The target was FliW, a bacterial flagellar assembly factor, with the sequence: MKFETTRFGSIEVKSEDILIFPEGPLGFPDCTRFTLIEEEKSHPFRMLQSLDNPALAFVVVDPLVVRPDYHFNVTLNDLKLIKADDTESLVVYTIVTMAKEIKDVTVNLQGPLVINPEARLGHQFVLIDSDYTTREPLLQSSSSANMEGSPIKEEPQKKAV

The starting design was a helical minibinder of 65 residues: SLTREEKLEAAARRNVRALLAAGGNYAGAELEDILEDEEDLRDWVTAFLQFPEFRDFYEEELESQ

This is the structural model for those sequences.
Amino acid sequence: MKFETTRFGSIEVKSEDILIFPEGPLGFPDCTRFTLIEEEKSHPFRMLQSLDNPALAFVVVDPLVVRPDYHFNVTLNDLKLIKADDTESLVVYTIVTMAKEIKDVTVNLQGPLVINPEARLGHQFVLIDSDYTTREPLLQSSSSANMEGSPIKEEPQKKAV
Amino acid sequence: SLTREEKLEAAARRNVRALLAAGGNYAGAELEDILEDEEDLRDWVTAFLQFPEFRDFYEEELESQ
């Protein structure tokens, strides 16, 4: 399918490359269709382009790249929103707010975008019980984090570690 | 020919330029001014190369060529 974009002109998007956010990102409830721009060479950042609003694209980054100790809990009901059976196959992005000076660039660690790539469904969670904010500095010295695997944890249950 | 560090800086520079070009209109900041000012652009590139997590992406790009 062809879509117009302000930043990338007319793009051809295959149906399997369309990500559905049924509730939209916060503030954009009518923007439910997105794609990750494949041809962009802005590593480690990517562009999450709206297919409903040509002018809307988010700069996103894997939060583990900028905070190796990043983590949060989800419930089984949260997983159902994106038709997920586990957390290990899920992809997490966080929205970056650009600024003129690199020291003023922030990342929204409180509002992660969680994508189930098999179902091609995504949802933006709000981590109301965490100390993460929507405007964490992008570049921050951190020396001791040891994250193994996915930043997503299931809520504690009767299962042991 | 370029040294390894010069190749790494060129790779990082290309990625930073792409980020600033794509992000500037979205964020509403004056990011185009950075693209026109070599000192500002160098500051961004230098900052990204100082962090191993970012530097690793650019090193990987060089090894894939």
């Amino acid at each position: 399918m062809k879509f117009e974009t302000t930043r990338f002109g007319s793009i051809e998007v295959k149906s399997e490359d369309i990500l559905i956010f049924p509730e939209g990102p916060l503030g954009f409830p009518d923007c439910t269709r997105f794609t990750l721009i494949e041809e962009e060479k802005s590593h480690p950042f990517r562009m999450l382009q709206s297919l409903d609003n040509p002018a809307l694209a988010f700069v996103v980054v894997d939060p583990l790249v900028v905070r190796p100790d990043y983590h949060f809990n989800v419930t089984l009901n949260d997983l159902k929103l994106i038709k997920a059976d586990d957390t290990e196959s899920l992809v997490v992005y966080t929205i970056v707010t650009m600024a003129k000076e690199i020291k003023d660039v922030t990342v929204n660690l409180q509002g992660p975008l969680v994508i189930n790539p098999e179902a091609r469904l995504g949802h933006q969670f709000v981590l109301i019980d965490s100390d993460y904010t929507t405007r964490e500095p992008l570049l921050q010295s951190s020396s001791s984090a040891n994250m193994e695997g996915s930043p997503i944890k299931e809520e504690p249950q009767k299962k042991a570690v | 020919s370029l040294t390894r560090e010069e190749k790494l800086e060129a790779a990082a520079r290309r990625n930073v330029r792409a980020l600033l070009a794509a992000g500037g209109n979205y964020a509403g900041a004056e990011l185009e001014d950075i693209l026109e000012d070599e000192e500002d652009l160098r500051d961004w590139v230098t900052a990204f190369l100082q962090f191993p997590e970012f530097r690793d992406f650019y090193e990987e790009e060089l090894e894939s060529q």

The site on FliW consisted mostly of loops. It combined nonpolar residues, including Pro44, Phe45, Val65, Val66, Met98, Ile102 and Leu139, with charged ones such as Arg7, Lys41, Lys100 and Glu101. All structures and binding effects described here were computed, not measured in a laboratory.

Round 1 tested Ala22Val in the binder's first helix, where alanine touched target Phe8 and hydrogen-bonded through its backbone to Arg7. Predicted affinity fell sharply from that of the starting design. The variant could not be placed reliably, perhaps because branched valine crowded this close approach.

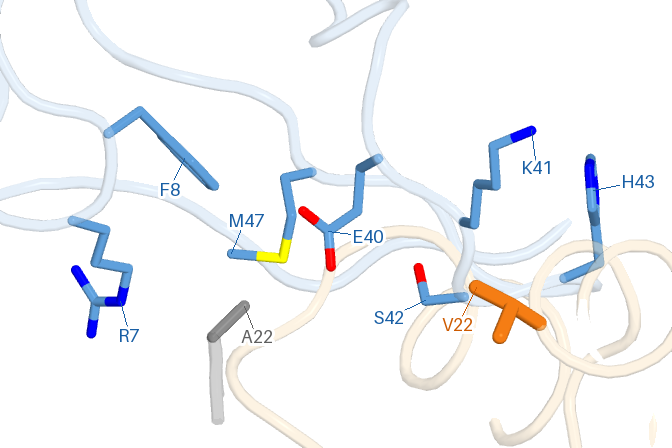
Ala22Val overlaid on the earlier pose near target Arg7 and Phe8, with the old side chain gray, the new one orange and target residues blue. The close-ups each come from a single predicted structure, whose polar contacts are dashed; the text counts only contacts that most of the models share.

Round 2 tested Ala47His in the third helix, where alanine lay against target Ile102. For binding to the target, the swap was predicted to be detrimental. No dependable pose emerged; a larger, polar ring may have fitted poorly against isoleucine.

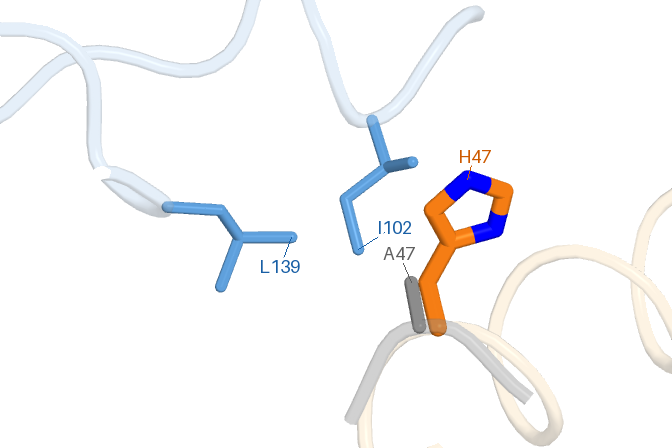
Ala47His with target Ile102 and Leu139.

In round 3, Ile34Glu replaced a second-helix residue that rested on target Lys100. Modelling suggested that the swap hindered recognition of the target. Its contacts were uncertain. Although glutamate can pair with lysine, nonpolar contact with the lysine's hydrocarbon stem may have mattered more.

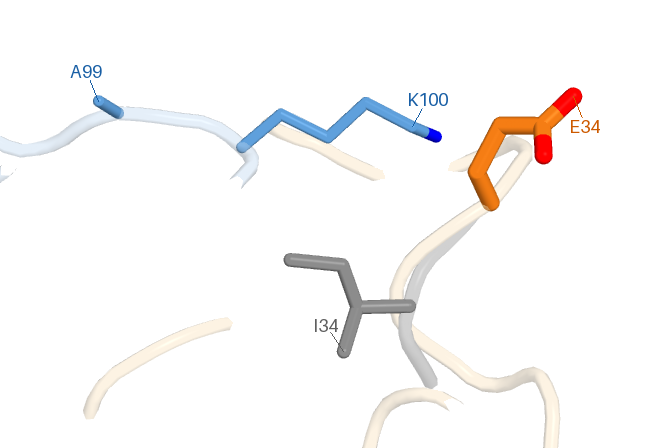
Ile34Glu overlaid on the earlier pose near target Ala99 and Lys100.

Round 4 returned to the alanine beside target Arg7 and Phe8 with Ala22Tyr. What this produced was weaker predicted binding, without a trustworthy pose. Limited room could account for both swaps here, though size alone did not explain why valine fared worse.

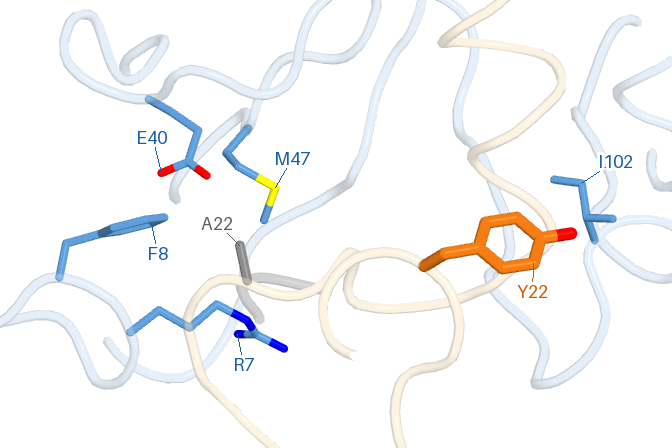
Ala22Tyr overlaid on the earlier pose near target Arg7, Phe8 and Met47.

In round 5, Ala47Trp replaced the methyl group facing target Ile102 with an indole-bearing side chain. The variant was predicted to be a weaker binder than the best design so far. Its placement was unresolved, but the result suggested that even largely nonpolar bulk was unwelcome here.

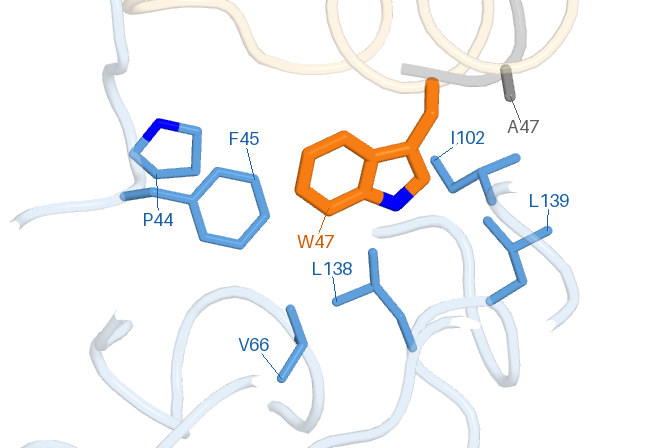
Ala47Trp with target Phe45, Ile102 and Leu139.

Round 6 tested Leu20Gln in the first helix, where leucine only grazed target Met98. Predicted affinity dropped steeply, and no reliable pose was found. So slight a contact did not explain the loss; leucine may instead have supported the binder's own fold.

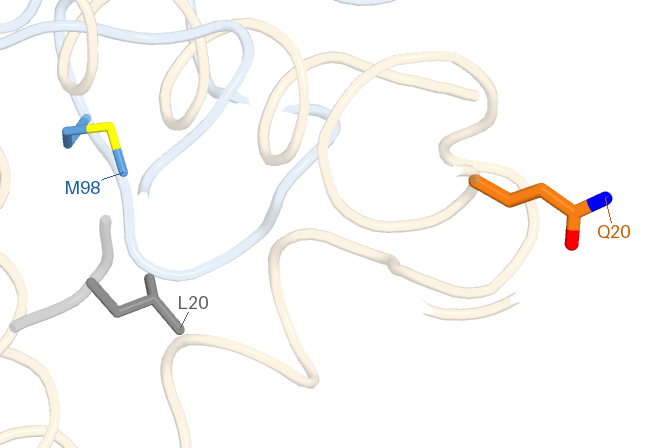
Leu20Gln overlaid on the earlier pose near target Met98.

In round 7, Arg14Leu removed a first-helix charge in marginal contact with target Lys41. For predicted binding, the swap was roughly neutral, and it was not kept. Leucine remained marginal, but the pose shifted. Binder Asp37 and Asp40 gained salt bridges to target Lys100, while Asp40 approached the like-charged target Glu101. Binder Ala18, Phe48 and Phe51 lost contact with target Ser42, Ile102 and Leu139, respectively. These changes may have cancelled out.

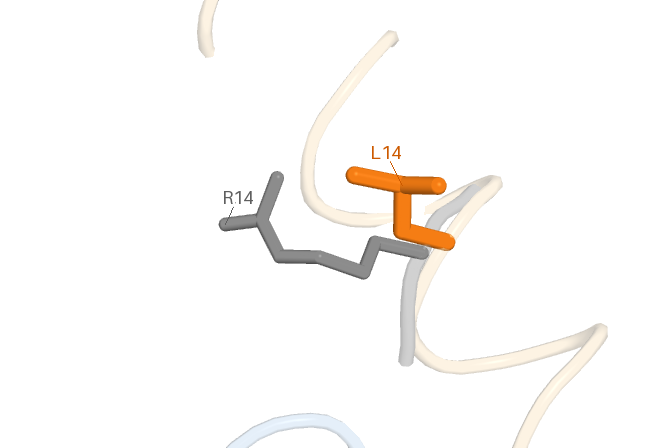
Arg14Leu, with no target residue near enough to draw.

Round 8 tested Ala47Tyr, again at the contact with target Ile102. Modelling suggested that it impaired recognition, and the bound arrangement was uncertain. With histidine, tryptophan and tyrosine all trailing alanine, crowding was the simplest shared explanation.

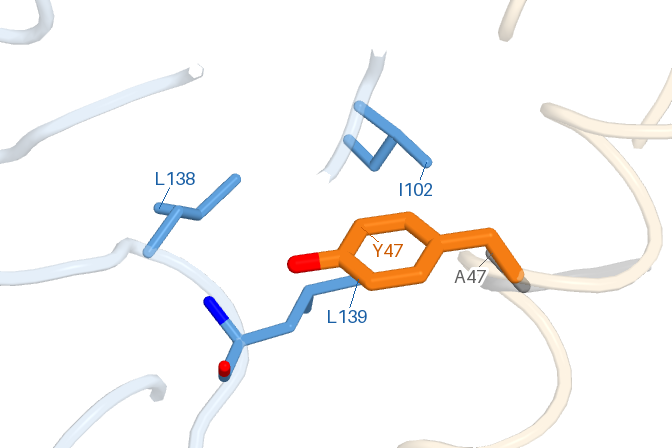
Ala47Tyr overlaid on the earlier pose near target Ile102, Leu138 and Leu139.

In round 9, Leu19Phe altered a first-helix residue nestled against target Phe45, Val59 and Met98. The swap produced weaker computed binding and no convincing pose. The rigid ring probably could not match leucine's fit to this nonpolar patch.

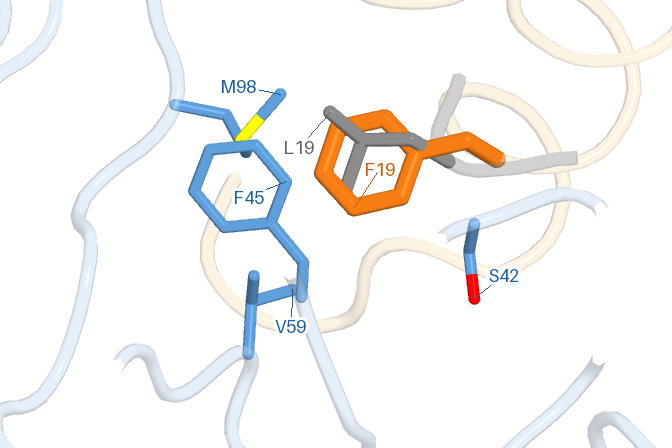
Leu19Phe with target Phe45, Val59 and Met98.

Round 10 tested Glu53Ala in the fourth helix, where glutamate lay against target Val65. The variant was predicted to be a much stronger binder and replaced the starting design as the best design so far. Alanine kept the Val65 contact, plausibly without the cost of holding a charge against a nonpolar surface, and it also tends to stabilize helices. Elsewhere, binder Arg14 came near the like-charged target Lys41, which was unlikely to explain the gain.

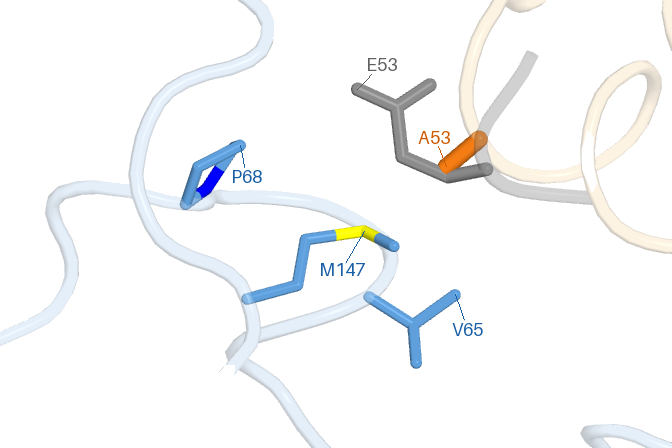
Glu53Ala with target Val65, Pro68 and Met147.

Round 11 added Leu19Met to this design, in which leucine touched target Phe45 and Met98. Predicted affinity went down sharply, and the new contacts could not be assigned. Since flexible methionine and rigid phenylalanine were both unfavorable, the patch seemed to need leucine's shape as well as its hydrophobicity.

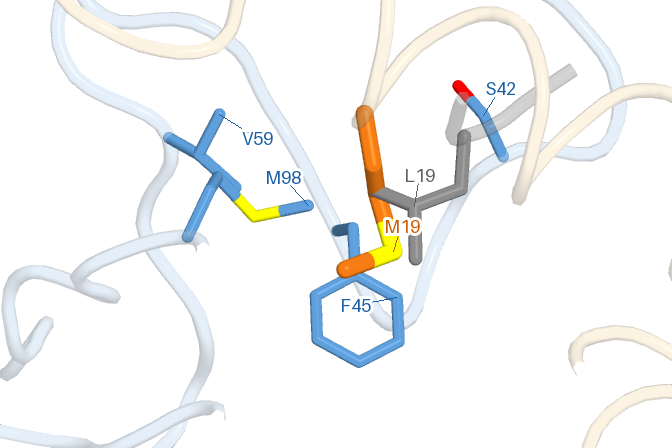
Leu19Met with target Phe45, Val59 and Met98.

In round 12, Phe57Ile replaced a fourth-helix ring that contacted target His43, Pro44 and Val65. For binding to the target, the swap was predicted to be beneficial, and it was carried forward with Glu53Ala. Isoleucine retained the Pro44 and Val65 contacts, binder Leu19 regained target Val59, and binder Arg14 no longer lay close to target Lys41. The smaller side chain may have let the binder seat more comfortably.

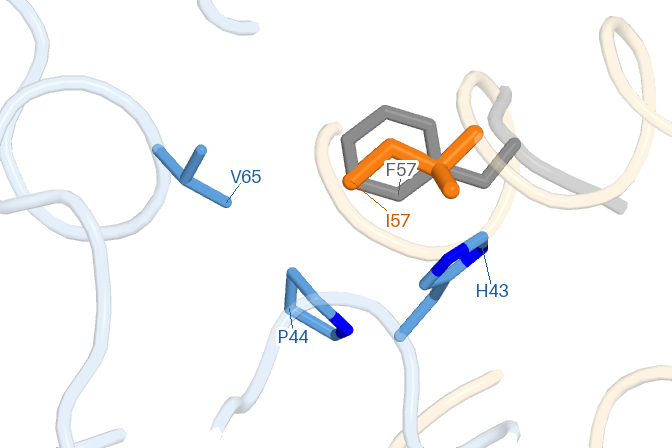
Phe57Ile with target His43, Pro44 and Val65.

Round 13 tested Phe54Val in the fourth helix, where the ring touched target Pro44, Phe45, Val65, Val66 and Leu139. Modelling suggested that this severely hindered recognition. Valine reached only Pro44. Binder Ala47 gained target Leu139, but binder Phe48 lost target Ile102. The short side chain probably left a hydrophobic pocket underfilled.

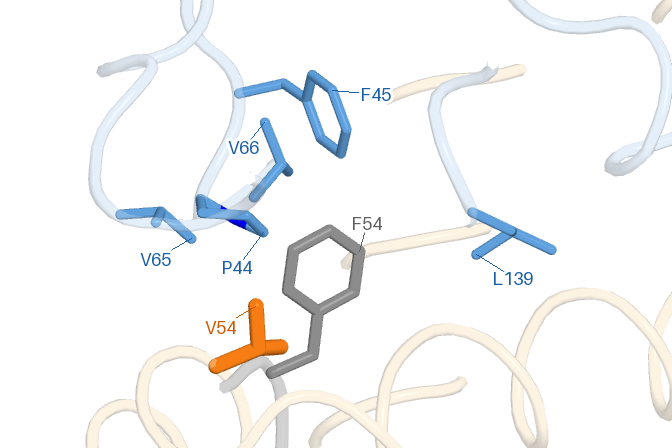
Phe54Val with target Pro44, Phe45, Val65, Val66 and Leu139.

In round 14, Asp40Leu changed a third-helix residue that just brushed target Lys100. What it produced was tighter predicted binding, and it joined the retained swaps. Leucine lay against target Lys100 and Glu101, and binder Trp44 gained packing against Lys100. Binder Leu19 and Leu31 lost contact with target Val59 and Met98, respectively. Covering the hydrocarbon portions of the charged loop residues apparently outweighed those losses.

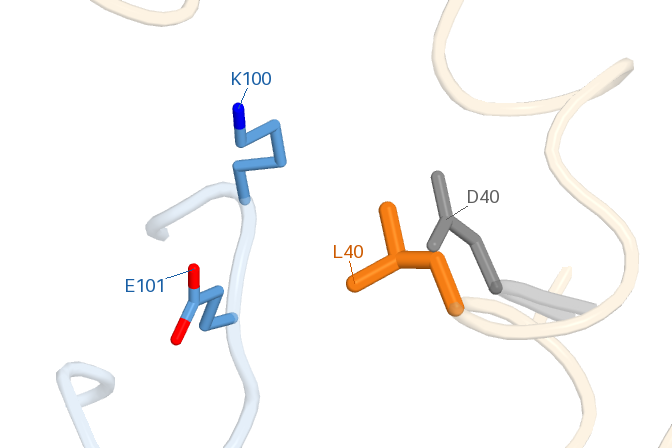
Asp40Leu with target Lys100 and Glu101.

Round 15 tested Phe54Tyr, adding a hydroxyl to the ring set among target Pro44, Phe45, Val65, Val66 and Leu139. The variant was predicted to be a much weaker binder than the best design so far. Tyrosine kept Val65 and Leu139, touched target Leu138 and hydrogen-bonded to its backbone, but lost Pro44, Phe45 and Val66. Binder Phe48 and Ile57 gained target Leu138 and Val65, respectively, while binder Phe51 lost Val66. The hydroxyl seemed to displace the ring, leaving the pocket poorly filled, as valine had.

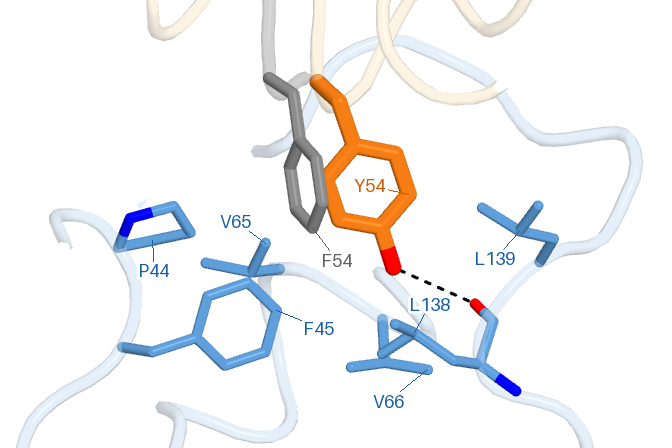
Phe54Tyr with target Pro44, Phe45, Val65, Val66, Leu138 and Leu139.

In round 16, Asp33Glu lengthened a second-helix residue that had initially formed a salt bridge with target Lys100 but by now had no consistent partner. Predicted affinity stayed about the same, and aspartate was retained. Glutamate also made no lasting contact, which probably explained the indifference.

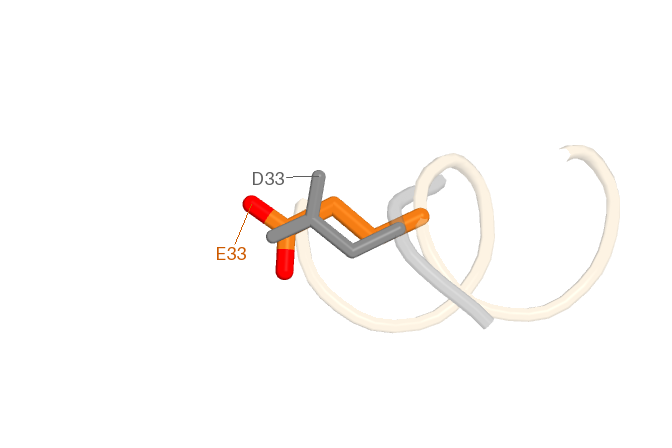
Asp33Glu, with no target residue close enough to show.

Round 17 tested Arg42Gln at a third-helix position with no persistent target contact. For predicted binding, the swap was essentially neutral, and it was not adopted. Glutamine likewise found no stable partner, suggesting that this charge mattered little to the interface.

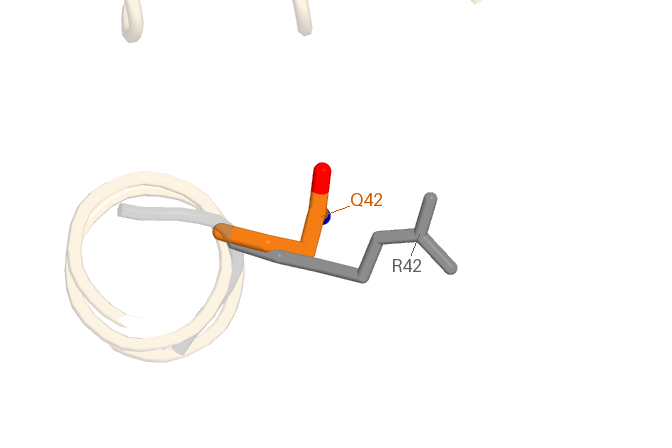
Arg42Gln, with no target residue within drawing range.

In round 18, Leu40Val shortened the side chain lying across target Lys100 and Glu101. Modelling suggested that this hindered recognition, so leucine stayed. Valine touched Lys100 alone, implying that the position needed reach as well as nonpolar character.

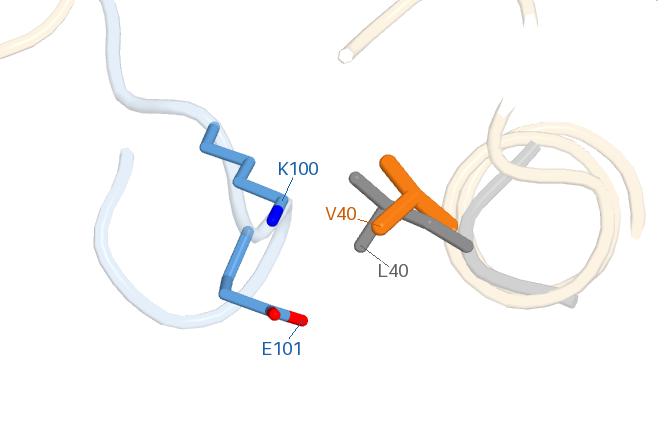
Leu40Val with target Lys100 and Glu101.

The best design overall combined Asp40Leu, Glu53Ala and Phe57Ile. It had a confidently modelled interface and was predicted to bind far better than the starting design. Its sequence was: SLTREEKLEAAARRNVRALLAAGGNYAGAELEDILEDEELLRDWVTAFLQFPAFRDIYEEELESQ

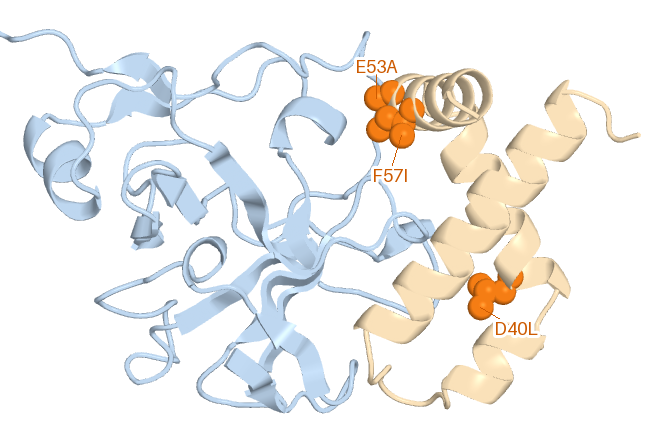
The final complex, with the target pale blue, the binder pale orange and the side chains changed by Asp40Leu, Glu53Ala and Phe57Ile as orange spheres.

Taken together, the predictions favored closely fitted nonpolar side chains against FliW. Binder Phe54 occupied the pocket formed by target Pro44, Phe45, Val65, Val66 and Leu139, while binder Leu19 met target Phe45 and Met98. Neither tolerated even the conservative swaps tried. Other binder residues contributed to the modelled interface but were never varied. Trp44 lay against target Met98, Lys100, Glu101, Ile102 and Val105 and hydrogen-bonded to the Lys100 backbone. Binder Phe48 touched target Phe45, Ile102 and Leu139, and binder Asn15 hydrogen-bonded to the backbone of target His43.

Around this core, the predictions preferred alanine to glutamate at binder position 53, facing target Val65, and isoleucine to phenylalanine at position 57, beside target Pro44. Even the target's charged Lys100 and Glu101 loop was best met by the aliphatic binder residues Ile34 and Leu40. The predictions argued against enlarging binder Ala22 or Ala47, placing acidic residues at positions 34, 40 or 53, shortening Leu40, and making Leu20 polar despite its slight contact with the target.